# A nanobody against an MmcQ/YjbR family protein

The surface this nanobody covers is mostly helical, with an aromatic patch beside a stretch rich in acidic side chains. It belongs to an MmcQ/YjbR family DNA-binding protein from Eubacteriales.

Target sequence: MTGRELTGLCLTWPDAYEDYPFGDEWAVLRHRGTHKIFAMVFEREGKLLMNLKCEPMQAEFWRKVHPQVTPGYHMNKTHWNTIDVNGGLEEETLRGMIDHSWELTAPRERRKSR

Starting nanobody: QVQLQESGGGLVQAGGSLRLSCTTSGFTLRNAYLSWFRQAPGEEREFVGAIRWSNGSTDYADSVKGRFTISRDNAKNTFYLQMNSLKTEDTAVYYCAALGYPRRSSTGRPWYLYWGQGTQVTVSS

Here is the predicted structure of the unmutated complex.
Amino acid sequence: MTGRELTGLCLTWPDAYEDYPFGDEWAVLRHRGTHKIFAMVFEREGKLLMNLKCEPMQAEFWRKVHPQVTPGYHMNKTHWNTIDVNGGLEEETLRGMIDHSWELTAPRERRKSR
Amino acid sequence: QVQLQESGGGLVQAGGSLRLSCTTSGFTLRNAYLSWFRQAPGEEREFVGAIRWSNGSTDYADSVKGRFTISRDNAKNTFYLQMNSLKTEDTAVYYCAALGYPRRSSTGRPWYLYWGQGTQVTVSS
Repeated sequence: MTGRELTGLCLTWPDAYEDYPFGDEWAVLRHRGTHKIFAMVFEREGKLLMNLKCEPMQAEFWRKVHPQVTPGYHMNKTHWNTIDVNGGLEEETLRGMIDHSWELTAPRERRKSR
Repeated sequence: QVQLQESGGGLVQAGGSLRLSCTTSGFTLRNAYLSWFRQAPGEEREFVGAIRWSNGSTDYADSVKGRFTISRDNAKNTFYLQMNSLKTEDTAVYYCAALGYPRRSSTGRPWYLYWGQGTQVTVSS
């Protein structure tokens, strides 16, 4: 999966848009109404990486069972994970992690609809 | 409803063995990650080990590696923690936990973390 394909995937979530506040290297995925970040897509050391928000205990669970999941790079490490997207994680697992981050950052009224 | 129920806790002498069970219901096991955690009084909850339901692969905390074994019974929606060579330091409330999604969700989104009620394991010298 390429960074453009991953960004395109994130844009399939409701009201999602991409932003480049730090130049082309970091794609930031936001909710349109509130502008809150639900994902960041970037490359580092030849790896495609994504930062996603996660409930703290679930975040620790993922880190223990998947080596592709590490504490958030340049993010609050309690609430954010970094995912090695091409590191062997199943697509269904990745989509579920994106959805979890999107729901945690969504406005309260939108959280109930998912 | 999603439910996780531990059983098999109790009092055991150091050097002994104990087998815990966790029975699951109400969620999809196909891609579930099932694990054991433990918590001693005044301490944070500690990872013990996990099993990926689909292929049976396991991973363990260093403190229990070689002494504890996780297994599954696909027919009973049950997974186990076999604890051998028990030490007083293993005294804790043991929780089973699952990352998965409700059975009624055909898409499996989003991932949810579910916890059992806990079962006490006490290792006496």

Numbering is sequential along each chain, rather than by an antibody scheme. All structures and outcomes here are computed predictions, untested by experiment. Each round mutates the best design so far, mainly in its recognition loops, CDR1 to CDR3.

## Round 1: Pro110Ser

Pro110, in the binder's CDR3, rests against target Asp99, His100 and Glu103. Pro110Ser is a probable improvement and is carried forward.

Serine hydrogen-bonds to Asp99 and Glu103, and its backbone also bonds to Asp99. Its hydroxyl and backbone NH, both absent from proline, plausibly suit this acidic patch.

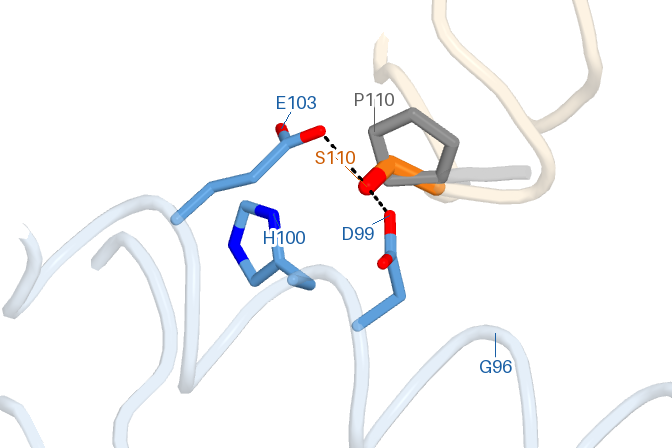
Pro110Ser beside target Asp99, His100 and Glu103, with the old side chain gray, the new one orange and target residues blue. Here and below, any dashes link polar atoms that lie close in one sampled model; a bond that most other predictions lack is treated as absent in the text.

## Round 2: Trp111Ser

CDR3's Trp111 lies against target Trp62, Thr93, Gly96 and Met97, with hydrogen bonds to Gln58 and Thr93. Trp111Ser is predicted to loosen binding greatly, so tryptophan stays.

No reliable bound arrangement emerges. Serine is probably far too small to replace the indole ring.

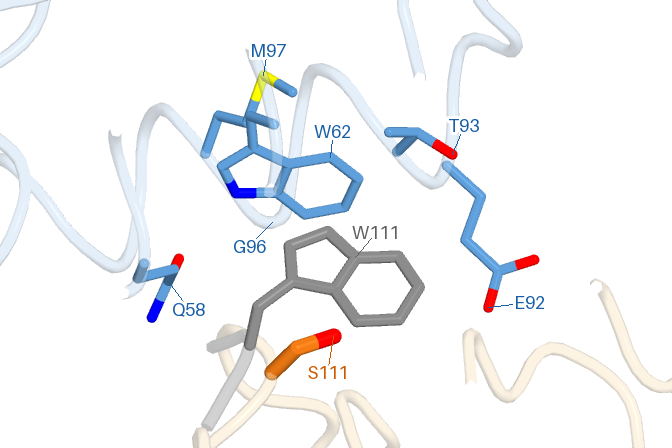
Trp111Ser laid onto the earlier pose, near target Trp62, Thr93 and Met97.

## Round 3: Tyr101Lys

Tyr101 in CDR3 only grazes target Glu92. In predicted binding, Tyr101Lys is neither a gain nor a loss, and it is not kept.

Lysine forms a salt bridge with Glu92, while binder Ser110 loses its bond to target Glu103. The new charge pair may barely repay the cost of displacing water.

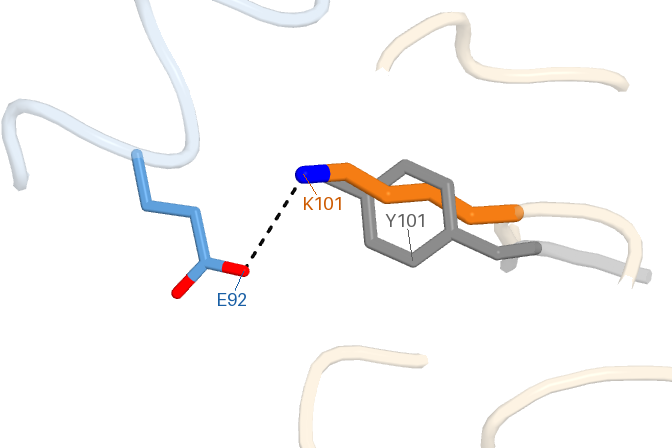
Tyr101Lys beside target Glu92.

## Round 4: Tyr33Met and Ser35Trp

In CDR1, Tyr33 contacts target Phe61, Trp62 and Val65 and hydrogen-bonds to His66, while Ser35 touches Phe61. The pair is a probable severe impairment and is dropped.

The binder cannot be placed with confidence. Losing tyrosine's ring and hydroxyl, crowding Phe61 with tryptophan, or both could be responsible.

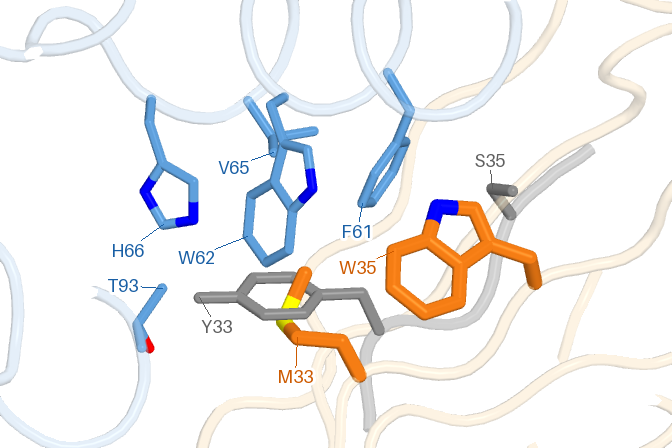
Tyr33Met and Ser35Trp near target Phe61, Trp62, Val65 and His66.

## Round 5: Leu34Ala

Leu34 in CDR1 makes no lasting contact with the target. Built into the best design so far, Leu34Ala tightens predicted binding and is kept.

Alanine makes none either, but binder Ser105 and Thr107 gain hydrogen bonds to target Asp99 and Trp13, respectively, while binder Asn31 loses one to Glu92. The effect seems indirect, perhaps a resettling of the loops.

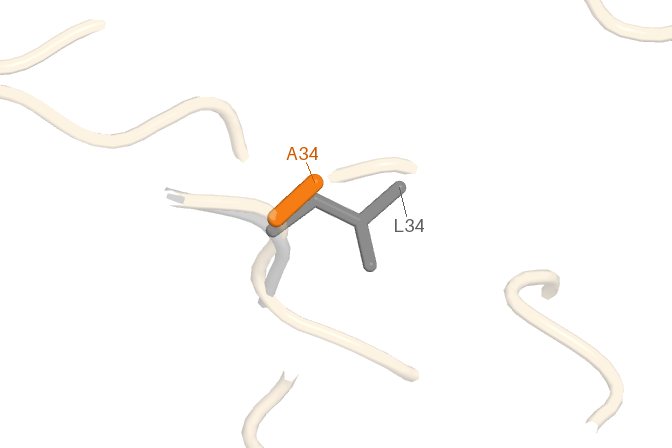
Leu34Ala, with no target residue close enough to draw.

## Round 6: Ser106Pro

Ser106 in CDR3 brushes target Trp102, Glu103 and Lys112. In modelled binding, Ser106Pro is a large step backward and is set aside.

The complex has no dependable structure. Proline restricts the backbone, which the loop may tolerate poorly in this sequence context.

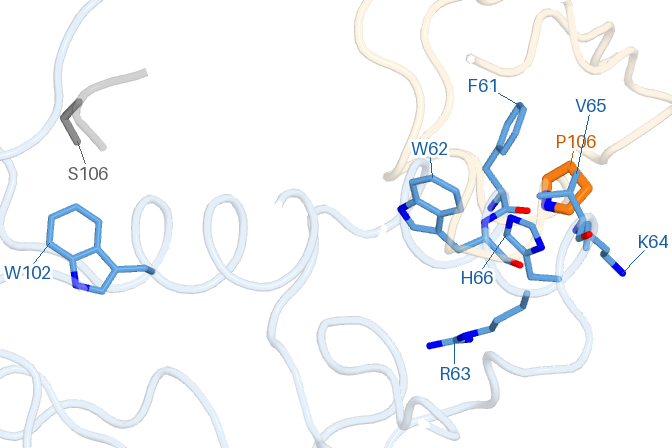
Ser106Pro laid onto the earlier pose, with target Phe61, Trp62 and Trp102.

## Round 7: Ser110Pro

Binder Ser110 now sits against target Asp99. Ser110Pro, which restores the starting residue, is a probable major impairment, so serine remains.

No convincing placement results. Proline did allow one in the starting design, but both comparisons favor serine, possibly because it can donate hydrogen bonds.

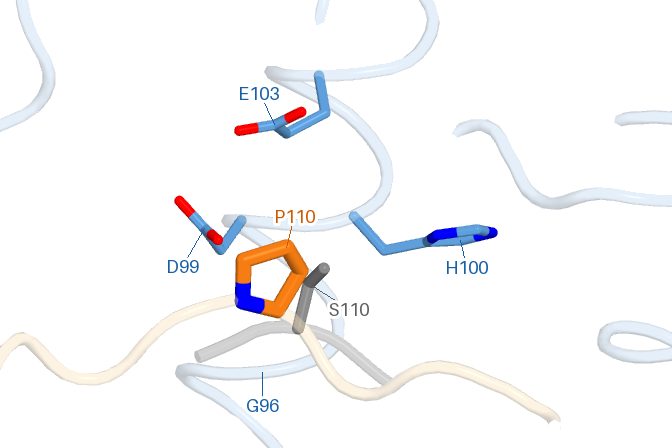
Ser110Pro near target Asp99, His100 and Glu103.

## Round 8: Gly100Pro and Ser106Pro

In CDR3, Gly100 has no stable target contact, and Ser106 lightly touches target Trp102, Glu103 and Lys112. Together, the prolines are expected to loosen binding sharply, and they are discarded.

The bound geometry is again uncertain. Ser106Pro alone already does badly in this background, so the effect of Gly100Pro is unknown.

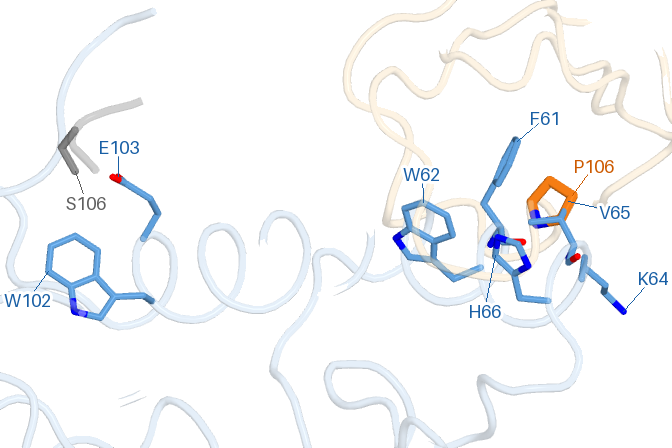
Ser106Pro in the double mutant, laid onto the earlier pose, with target Phe61, Trp102 and Glu103.

## Round 9: Ser105Asn

Ser105 in CDR3 hydrogen-bonds to target Asp99. For predicted binding, Ser105Asn is a step backward, and serine is retained.

Asparagine finds no persistent partner. Its longer amide may not fit where the short hydroxyl meets the carboxylate.

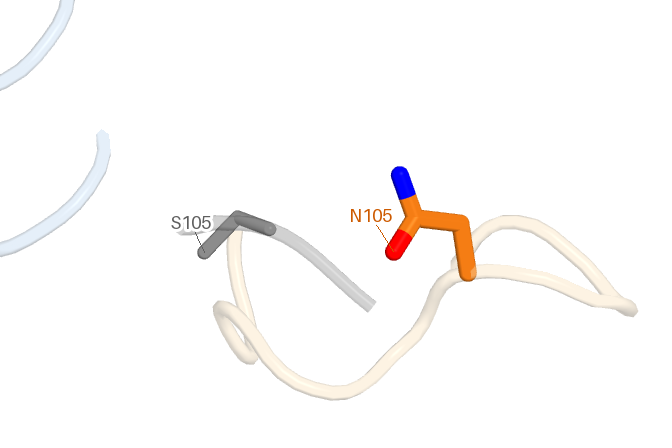
Ser105Asn, with the old binder laid onto the new pose and no target residue near enough to draw.

## Round 10: Tyr101Leu and Pro102Arg

Binder Tyr101 now leans on target Glu92 and bonds to its backbone, while its CDR3 neighbor Pro102 has no regular contact. The pair is a probable large improvement and is carried forward.

Leucine still touches Glu92, and the new arginine does not engage the target. Instead, binder Arg104 gains salt bridges to target Asp99 and Glu103, as binder Ser105 and Thr107 lose their hydrogen bonds. The loop apparently rearranges to present positive charge to the acidic patch, though neither mutation can be credited alone.

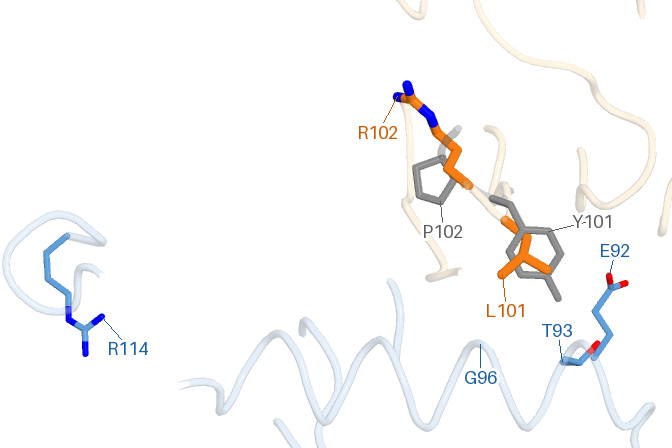
Tyr101Leu and Pro102Arg near target Glu92, Thr93, Gly96 and Arg114.

## Round 11: Ser57Asn and Trp111Phe

Ser57 in CDR2 has no settled target contact. Binder Trp111 nestles among target Trp62, Thr93, Gly96 and Met97 and bonds to Thr93's backbone. Introduced together, these mutations greatly loosen computed binding and are rejected.

Asparagine stays unengaged. Phenylalanine keeps much of the packing but loses Met97 and the Thr93 bond, which may explain part of the decline.

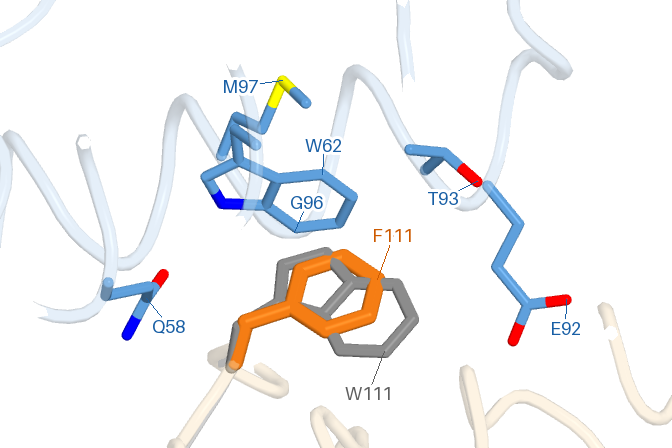
Trp111Phe in the double mutant, near target Trp62, Thr93 and Met97.

## Round 12: Trp111Phe

Binder Trp111, with those same contacts, now changes alone. In predicted binding, Trp111Phe falls behind the best design so far and is not adopted.

The Met97 contact and Thr93 bond disappear again, along with a backbone bond to target His100. Indole's size and ring NH both seem useful. The milder decline suggests that Ser57Asn adds a cost in the previous round, which its contacts do not explain.

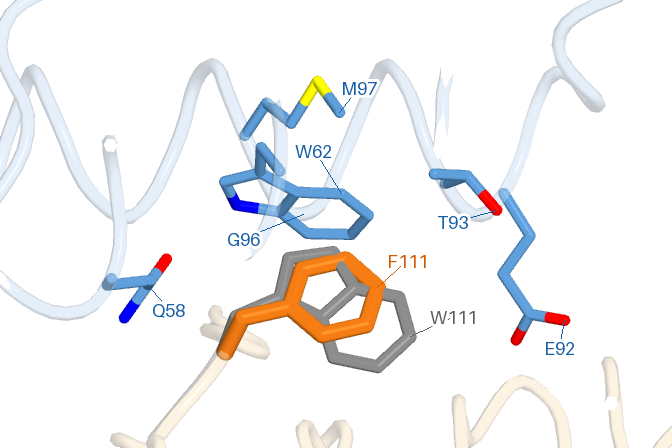
Trp111Phe alone, near target Trp62, Thr93 and Met97.

## Round 13: Asn55Arg

Asn55 in CDR2 has no consistent target partner. Asn55Arg is a probable wash, and asparagine stays.

Arginine reaches target Glu90 to form a salt bridge. As with Tyr101Lys, competition from water may cancel the benefit.

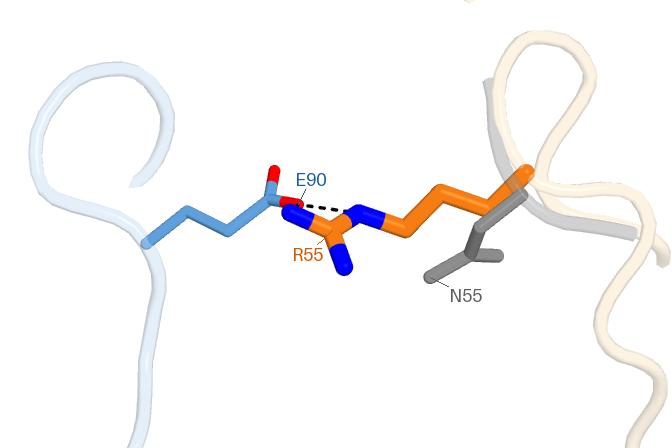
Asn55Arg beside target Glu90.

## Round 14: Leu99Asp and Arg109Tyr

In CDR3, Leu99 fits against target Gln58, Phe61 and Trp62, and Arg109 forms a salt bridge with target Glu92. The two mutations are predicted to weaken binding severely and are dropped.

No trustworthy complex emerges. Burying a carboxylate against aromatic rings is likely costly, but removing the salt bridge may also matter.

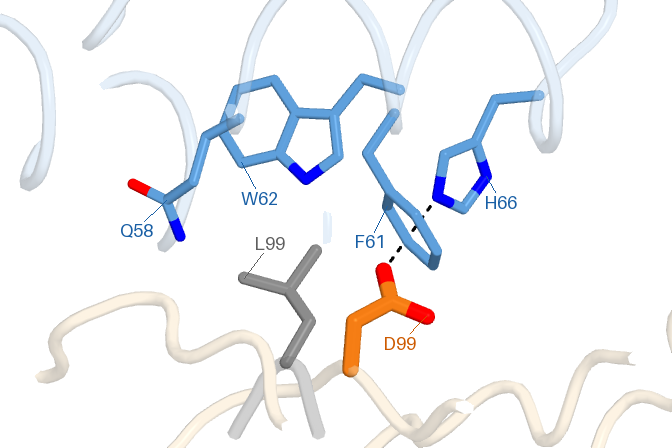
Leu99Asp near target Gln58, Phe61, Trp62 and His66.

## Round 15: Asn31Ser, Asn55Thr, Leu101Arg and Tyr112Glu

Asn31 in CDR1 skims target Glu92, and Asn55 in CDR2 is unengaged. In CDR3, Leu101 rests on Glu92 and Tyr112 grazes target Gln58. In modelled binding, this set is a large step backward and is not kept.

Ser31 and Thr55 hold no contacts, Arg101 and Glu112 make only faint ones, and binder Arg104 loses its bridge to target Asp99. That loss may contribute, but it cannot be traced to one mutation.

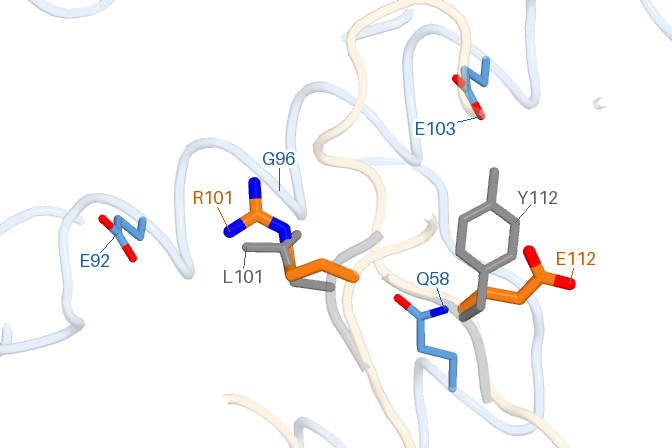
Leu101Arg and Tyr112Glu near target Gln58, Glu92, Gly96 and Glu103.

## Round 16: Arg52Lys, Ser57Arg, Gly100Ala and Ser106Pro

Arg52 in CDR2 forms a salt bridge with target Glu90. Ser57 in CDR2, and Gly100 and Ser106 in CDR3, have no sustained target contacts. The combination is a probable improvement and is carried forward.

Lys52 only brushes Glu90, whereas Arg57 hydrogen-bonds to the backbone of target Val65, a possible source of the gain. Ala100 and Pro106 remain unengaged. Proline may be tolerated now because CDR3 has changed since rounds 6 and 8, but no individual effect is isolated.

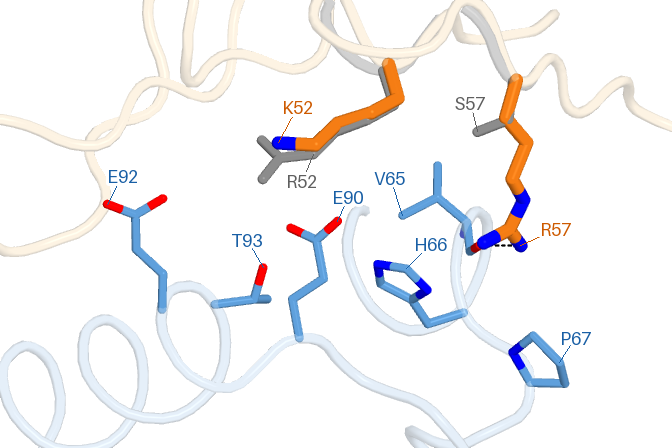
Arg52Lys and Ser57Arg near target Val65, His66, Pro67 and Glu90.

## Round 17: Asn55Thr, Leu101Arg, Thr107Val and Tyr112Glu

Asn55 in CDR2 and Thr107 in CDR3 lack steady partners. Binder Leu101 touches target Glu92, and binder Tyr112 just reaches Gln58. Added to the best design so far, these mutations loosen predicted binding and are discarded.

Arg101 forms a salt bridge with Glu92, and Val107 meets target Trp13 and Pro14. However, binder Tyr33 loses packing against target Val65 and His66, as does binder Leu113 against Phe61. Losses around the aromatic patch may outweigh the gains.

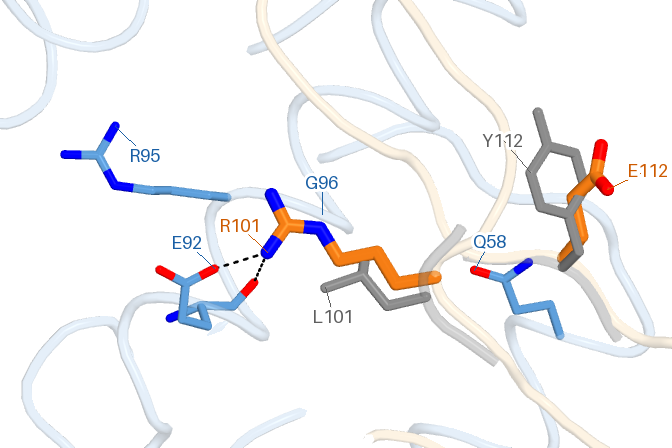
Leu101Arg and Tyr112Glu near target Gln58, Glu92, Arg95 and Gly96.

## The resulting design

The overall best comes from round 16 and is predicted to bind far better than the start. It carries Leu34Ala, Arg52Lys, Ser57Arg, Gly100Ala, Tyr101Leu, Pro102Arg, Ser106Pro and Pro110Ser.

Final sequence: QVQLQESGGGLVQAGGSLRLSCTTSGFTLRNAYASWFRQAPGEEREFVGAIKWSNGRTDYADSVKGRFTISRDNAKNTFYLQMNSLKTEDTAVYYCAALALRRRSPTGRSWYLYWGQGTQVTVSS

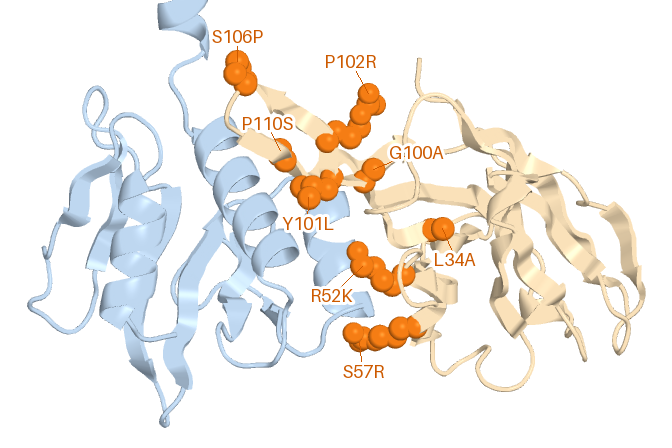
The final complex, with the target pale blue, the binder pale orange and side chains that differ from the start as orange spheres.

## What this target wants from a binder

The predictions favor aromatic and nonpolar side chains over target Phe61 and Trp62. Binder Trp111 has the clearest support, since even phenylalanine falls short. Binder Tyr33, a small residue at 35 and Leu99 also appear worth keeping, although they are changed only in combinations. Binder Phe37, Leu113 and Trp115 extend the packing across target Phe61 and Met57.

Near target Asp99 and Glu103, the predictions favor serine at binder position 110 and a loop that presents Arg104, as seen with Leu101 and Arg102 together. Alanine at 34 seems to help indirectly, and Arg57 belongs to a favorable combination.

The changes to avoid are shrinking Trp111, restoring Pro110 and, less certainly, putting charge or extra bulk against the aromatic patch. A new salt bridge to target Glu90 or Glu92 brings no predicted gain by itself, and proline at binder position 106 appears acceptable only in a suitable surrounding sequence.